Student: The target is an antibiotic biosynthesis monooxygenase family protein from Pseudomonadota.

Target sequence: MNRLIKYTFSAIVAASAFAASQSASAAIDIKAGPTGEVALVVNFDVKKGAEADFESVFRRSVTCSRKEPGNITFNVVKVIGAERSYVLYEVWRSKDALSSHFERPYTKALFSMFERNLTRPLTEGAGGLHFVTDLAPSPRTVPATTDPSDLAECR

Starting binder: EPNFLEFFINFLAIMRELQRQLRNASSPEERRRIKREMRRERREFRRRFRRYLARFRSDAFGPRQ

In silico complex, binder last:
Amino acid sequence: MNRLIKYTFSAIVAASAFAASQSASAAIDIKAGPTGEVALVVNFDVKKGAEADFESVFRRSVTCSRKEPGNITFNVVKVIGAERSYVLYEVWRSKDALSSHFERPYTKALFSMFERNLTRPLTEGAGGLHFVTDLAPSPRTVPATTDPSDLAECR
Amino acid sequence: EPNFLEFFINFLAIMRELQRQLRNASSPEERRRIKREMRRERREFRRRFRRYLARFRSDAFGPRQ
Repeated sequence: MNRLIKYTFSAIVAASAFAASQSASAAIDIKAGPTGEVALVVNFDVKKGAEADFESVFRRSVTCSRKEPGNITFNVVKVIGAERSYVLYEVWRSKDALSSHFERPYTKALFSMFERNLTRPLTEGAGGLHFVTDLAPSPRTVPATTDPSDLAECR
Repeated sequence: EPNFLEFFINFLAIMRELQRQLRNASSPEERRRIKREMRRERREFRRRFRRYLARFRSDAFGPRQ
């Protein structure tokens, strides 16, 4: 095998494997911002009667998530004029910061609450979770000096 | 085993592709096959998700205490 065959083979294998992975990832592509930021929007449809539990658990998650050194934005809102519809917009400094957030106890509690209170899983349907590009990102704020793991309400 | 975020993203991609295939299915047999695969993927996700939830109880040495 000469150098041309080696480059062609590596490019074909890489393009085929990465094209398949990129095509699957392109449907849900985590496109980082200029400094590695990752942004997502989550849409929630909440079961009738579950609003108080949904809001209570989410308020704790907001308080604790905003104290993570990797968090830039974490806003959950209730849609005016729609019944039991909520939207979360979150921005993380990096994919690793988002991964760390997924392992926090208040995030796991949030996922457990979603399983009981949502009309359908976040993983299915046109609503749910979308990775997005922020068209006008806010400047990064200085991280909090107290980690959530130091706060009883965030353990 | 991959971290939960990577597993979660991969499951989203698989389910969205299967949903696209289901919308475009041309026969009842094809629709049944796609639905069987979706059920299998949901079972795999549920098993992994249960382990993810169970681990928050045992993280005394993971996050700072």

Tutor: All structures here are modeled, so every effect on binding is a prediction rather than a measurement.

Student: With the starting binder as the reference, what do the edits L53W and F56L do?

Tutor: The calculation strongly disfavors them. Binder L53 rests against target K108 and S112, and binder F56 against K108, but the variant has no reliable pose. Tryptophan may be too bulky at 53, though neither edit is tested alone.

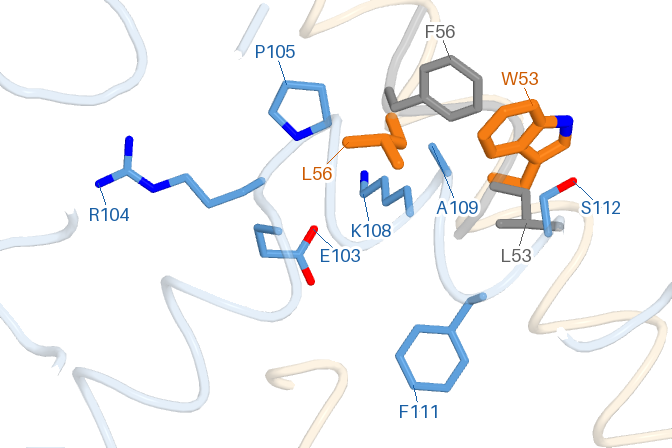
L53W and F56L near target K108 and S112, with old side chains gray, new ones orange and target residues blue. Each close-up shows one of several predicted models, with close polar atoms joined by dashes; the text goes by what most predictions agree on, which may be fewer bonds.

Student: What about L5F with F56P?

Tutor: This variant is favored by the calculation and becomes the reference. On the binder's first helix, F5 keeps leucine's contacts with target L98, S99 and F102 and adds K95. In the binder's tail, P56 gives up the contact with target K108. The larger ring at 5 plausibly covers this partly nonpolar patch better, but the edits share the credit.

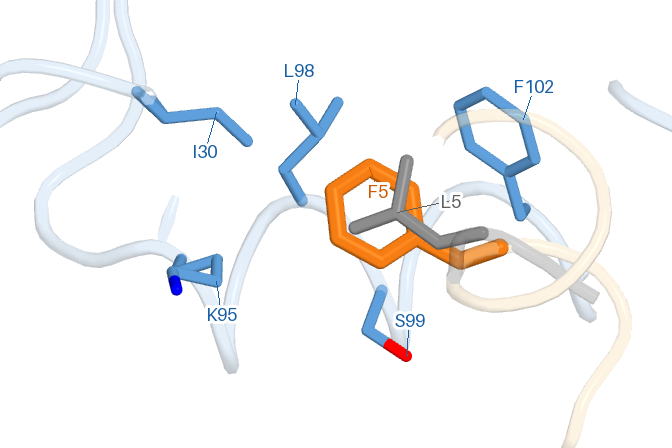
L5F among target I30, K95, L98, S99 and F102.

Student: How do F4Y, F5N and F11Y fare?

Tutor: They are heavily disfavored. In the reference, binder F4 and F5 both meet target F102, and binder F11 meets target T123; the variant cannot be placed with confidence. Putting a small, polar asparagine on the nonpolar patch is a likely cause, although the added hydroxyls could contribute.

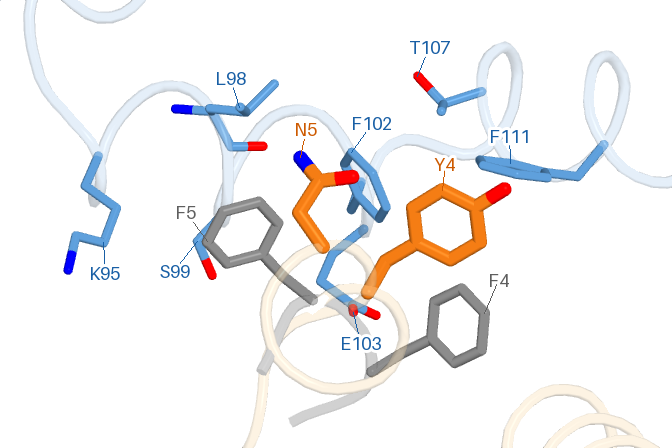
F5N and F4Y near target L98, S99 and F102.

Student: And N3H with N10S?

Tutor: The calculation is indifferent, so the reference stays. Binder H3 hydrogen-bonds to target S99 as asparagine does, while binder S10 loses a faint touch on target A26 and A27. The pose shifts, bringing binder F5, L12 and M15 against target F131, I28 and E124, respectively, and parting binder I9 from target I30.

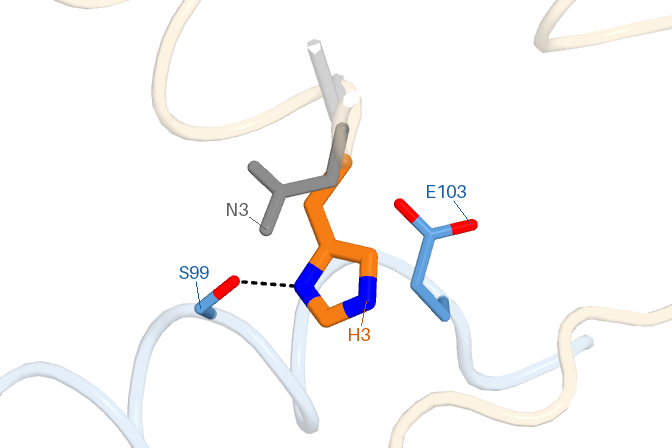
N3H beside target S99 and E103.

Student: What happens with F4L and L12S?

Tutor: The pair is sharply disfavored by the calculation. Binder F4 normally leans on target F102, and binder L12 on target T123, but no dependable pose remains. Both edits shrink the first helix's nonpolar face, which may explain the loss.

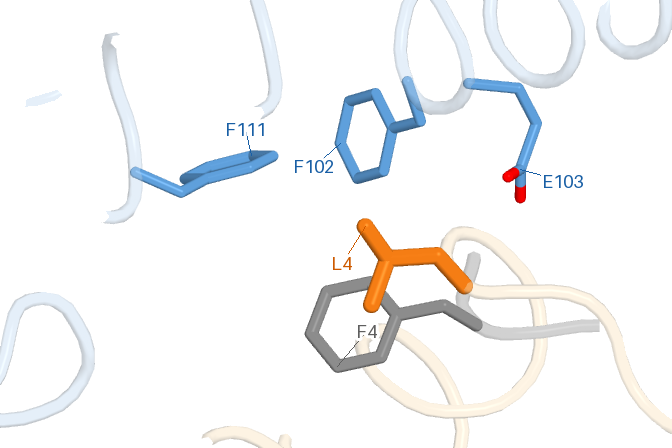
F4L near target F102, E103 and F111.

Student: What of F11H, A13G and Q19E?

Tutor: The calculation favors this variant, making it the reference. Binder H11 keeps the packing against target T123 and adds a hydrogen bond, so a polar ring may suit threonine's mix of methyl and hydroxyl. Binder G13 only grazes target I28, whereas alanine lies against A27 and I28. Binder E19, unlike the glutamine, reaches target E124 and hydrogen-bonds to the G125 backbone, despite bringing two negative charges together. As the pose shifts, binder F5, L12 and M15 gain target I30, I28 and E124, respectively. No single edit can claim the gain.

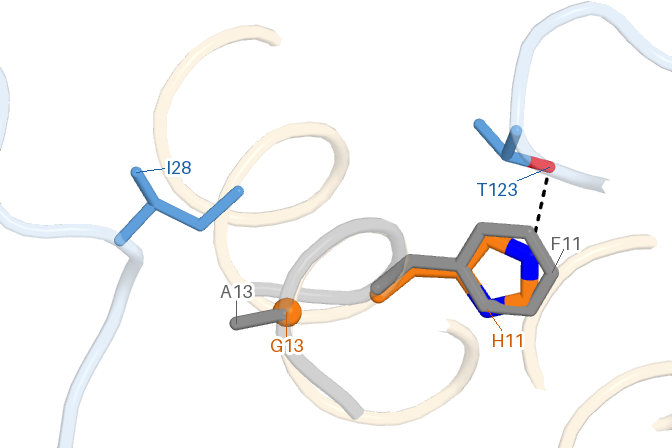
A13G and F11H beside target I28 and T123.

Student: How about Y52W with R55A?

Tutor: They are neither favored nor disfavored, and are not kept. On the binder's second helix, either ring at 52 sits against target F102, K108 and F111. Tryptophan swaps tyrosine's hydrogen bond to the target F102 backbone for one to E103, apparently an even trade. Binder R55 has no lasting contact, and A55 merely brushes target K108.

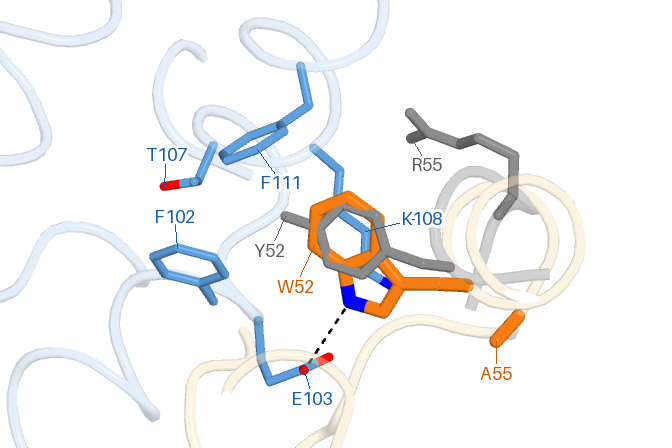
Y52W and R55A near target F102, E103, K108 and F111.

Student: And N3S with R33A?

Tutor: The result is level with the reference, which stays. Binder S3 loses the hydrogen bond to target S99, only skimming S99 and E103, so that bond looks dispensable. Binder position 33 holds no contact before or after.

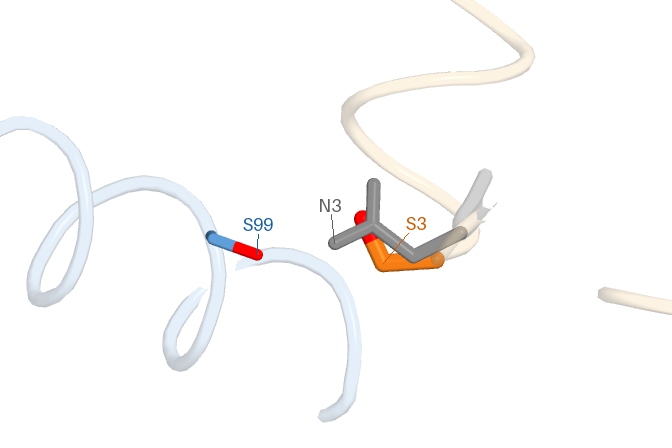
N3S beside target S99.

Student: What do F4Y, I9V and Y52W do together?

Tutor: The calculation has no preference, so none carries forward. Binder Y4 still meets target F102, and binder W52 repeats its hydrogen-bond swap. Binder V9 keeps target F131 while exchanging I28 for I30, suggesting that a smaller nonpolar side chain can serve here.

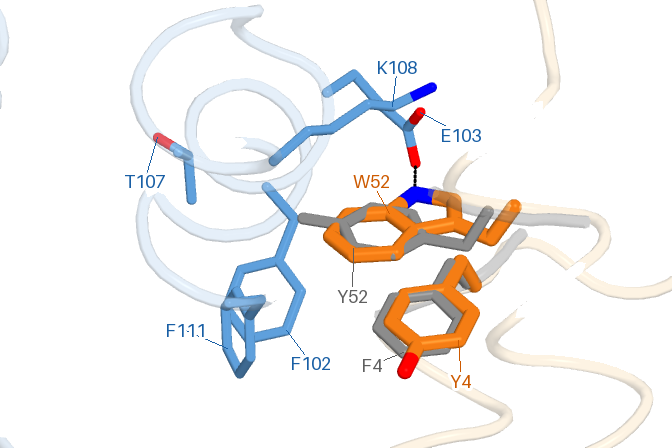
Y52W and F4Y near target F102, E103 and F111.

Student: Suppose R33A accompanies Y52W?

Tutor: It is another tie, leaving the reference in place. Binder W52 keeps tyrosine's packing and both touches and hydrogen-bonds to target E103. Binder A33 stays uninvolved, while binder R55 comes near the similarly charged target K108.

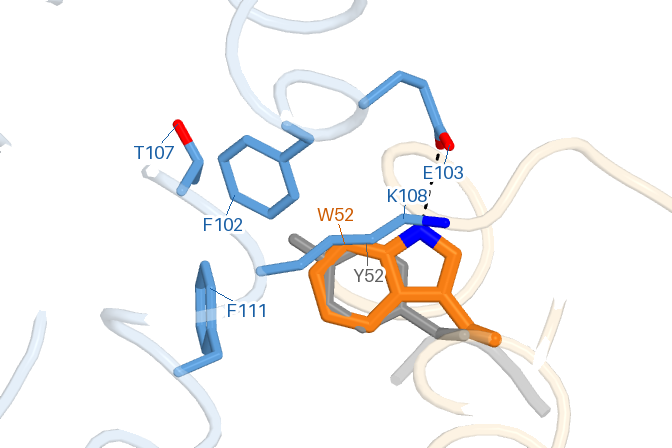
Y52W among target F102, E103, K108 and F111.

Student: And N3S with Y52W?

Tutor: The calculation again leans neither way, and the reference holds. Binder S3 gives up the bond to target S99, and binder W52 bonds to target E103 instead of the F102 backbone, much as in their earlier pairings.

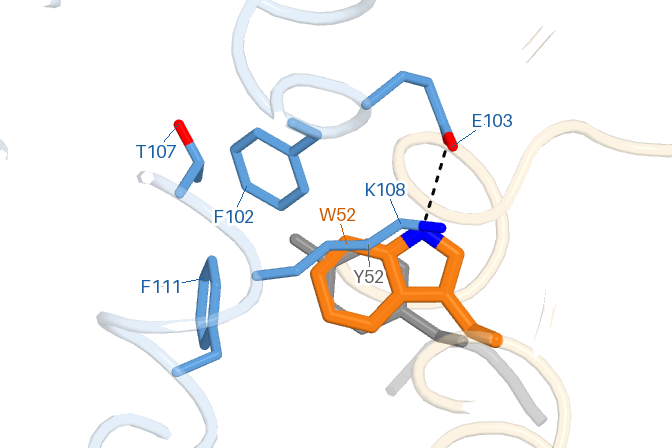
Y52W beside target F102, E103, T107 and K108.

Student: What comes of P2I, F4Y and R55A?

Tutor: This variant is disfavored by the calculation. Binder position 2 has no stable contact either way. In a shifted pose, binder Y4 keeps target F102, adds F111 and bonds through its backbone to E103, while binder A55 grazes target K108. These contacts do not explain the decline. Only P2I is new, but the other edits tie only in variants containing Y52W, so the cause stays open.

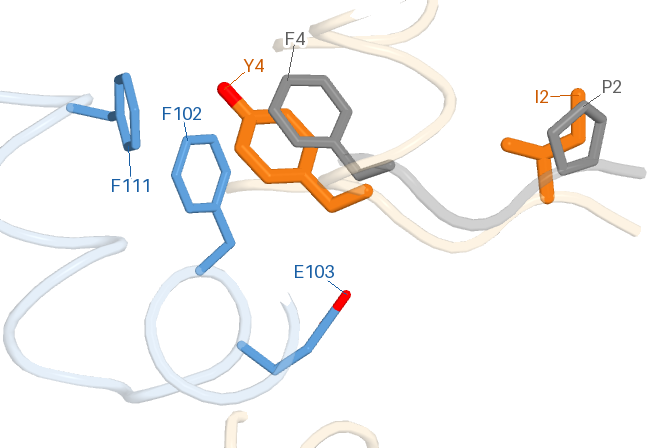
F4Y and P2I with target F102, E103 and F111.

Student: How do R23A and S58G compare?

Tutor: They come out about even and are not adopted. Neither binder position, on the first helix and in the tail respectively, engages the target before or after.

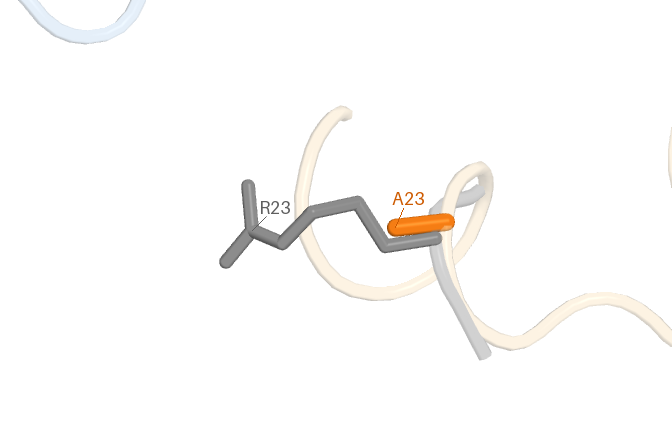
R23A, with no target residue near enough to draw.

Student: What about F4Y, Y52W and R57P?

Tutor: The calculation favors neither design, so the reference remains. Binder Y4 and W52 preserve the ring packing around target F102, with W52 again bonding to target E103. Binder position 57 makes no persistent contact as arginine or proline.

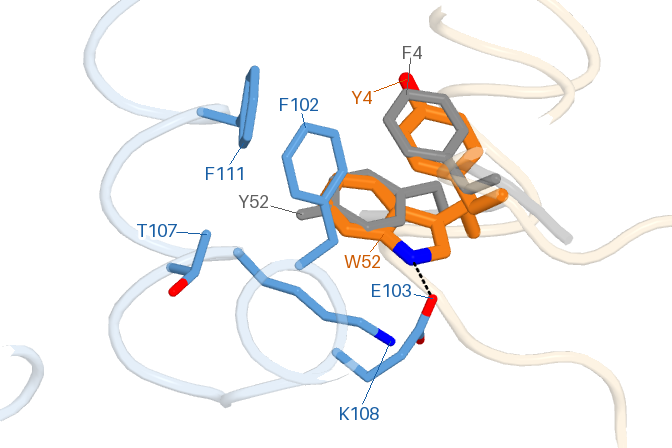
Y52W and F4Y around target F102, K108 and F111.

Student: And N10V, E17K and R20N?

Tutor: Their net effect is neutral, and the reference stands. Binder V10 settles against target A27, where asparagine only brushes A26. Binder K17 just reaches target A24, and binder position 20 stays free. The shifted pose trades contacts: binder F5 and L12 gain target F131, F5 loses target I30, and binder I9 replaces its packing on target I28 with a hydrogen bond between backbones.

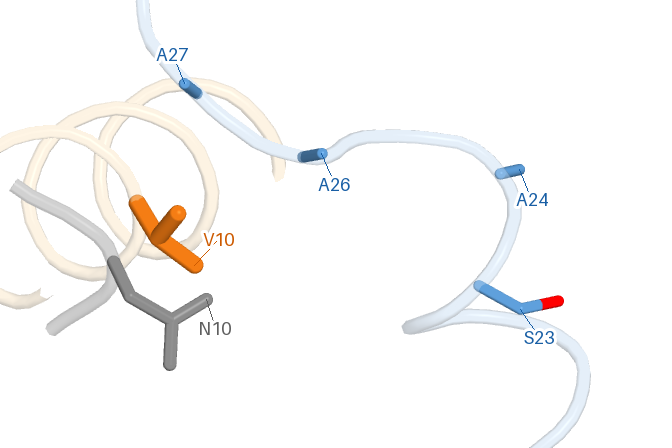
N10V near target A24, A26 and A27.

Student: What do I9K, E17D and F49N do?

Tutor: They are strongly disfavored by the calculation, with no trustworthy pose. In the reference, binder I9 lies against target I28 and F131, and binder F49 against target F111 and E115, while binder E17 has no regular partner. A charge at 9 and a small amide at 49 probably spoil nonpolar packing on both helices, though their effects cannot be separated.

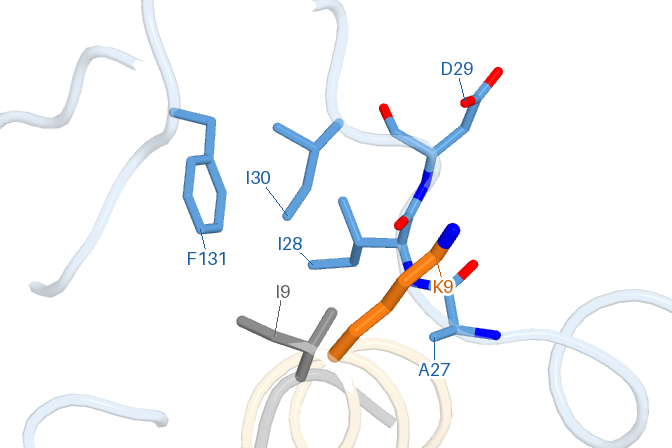
I9K near target I28, I30 and F131.

Student: How about N10V, E17W and N24I?

Tutor: The calculation disfavors them by a wide margin and yields no convincing pose. Binder N10 only skims target A26, and binder E17 and N24 hold no contacts, so the old interface offers no explanation. Since N10V is tolerated in another combination, suspicion falls on the new hydrophobic residues at 17 and 24.

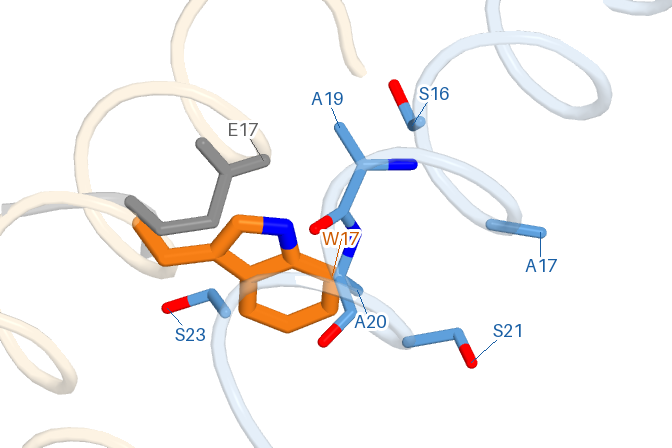
E17W near target A17, A19, A20 and S21.

Student: Which design is best overall?

Tutor: The reference carrying L5F, F11H, A13G, Q19E and F56P. It is strongly favored by the calculation over the start, and its interface is predicted with confidence.

Final binder: EPNFFEFFINHLGIMRELERQLRNASSPEERRRIKREMRRERREFRRRFRRYLARPRSDAFGPRQ

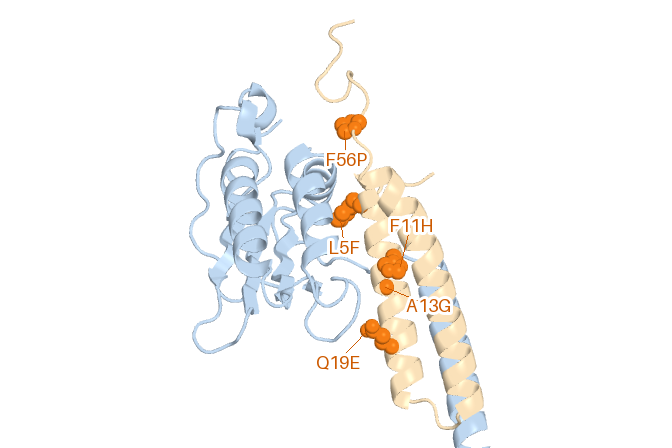
The final complex, with the target pale blue, the binder pale orange and side chains that differ from the start as orange spheres.

Student: What does this target want from a binder?

Tutor: The predictions favor an aromatic cluster, with binder F4, F5, F8 and Y52 around target F102, and binder F8, F49 and Y52 against target F111. Beside it, they favor aliphatic packing, with binder I9 and L12 on target I28 and binder L53 on target K108 and S112. Tyrosine at binder position 4, valine at 9 and tryptophan at 52 can be accommodated, without a predicted gain.

Polar contacts complete the favored design. Binder H11 bonds to target T123, binder R16 to target H130 and the L129 backbone, and binder E19 to the target G125 backbone, while binder R42 forms a salt bridge with target E124. Binder F8, R16 and R42 are never edited, so their roles rest on the modeled contacts alone.

The predictions argue against polar or charged residues at binder positions 5, 9, 12 and 49, losing the ring at 4, tryptophan at 53, and large hydrophobic residues at 17 and 24. Each warning is an inference from edits made in combination.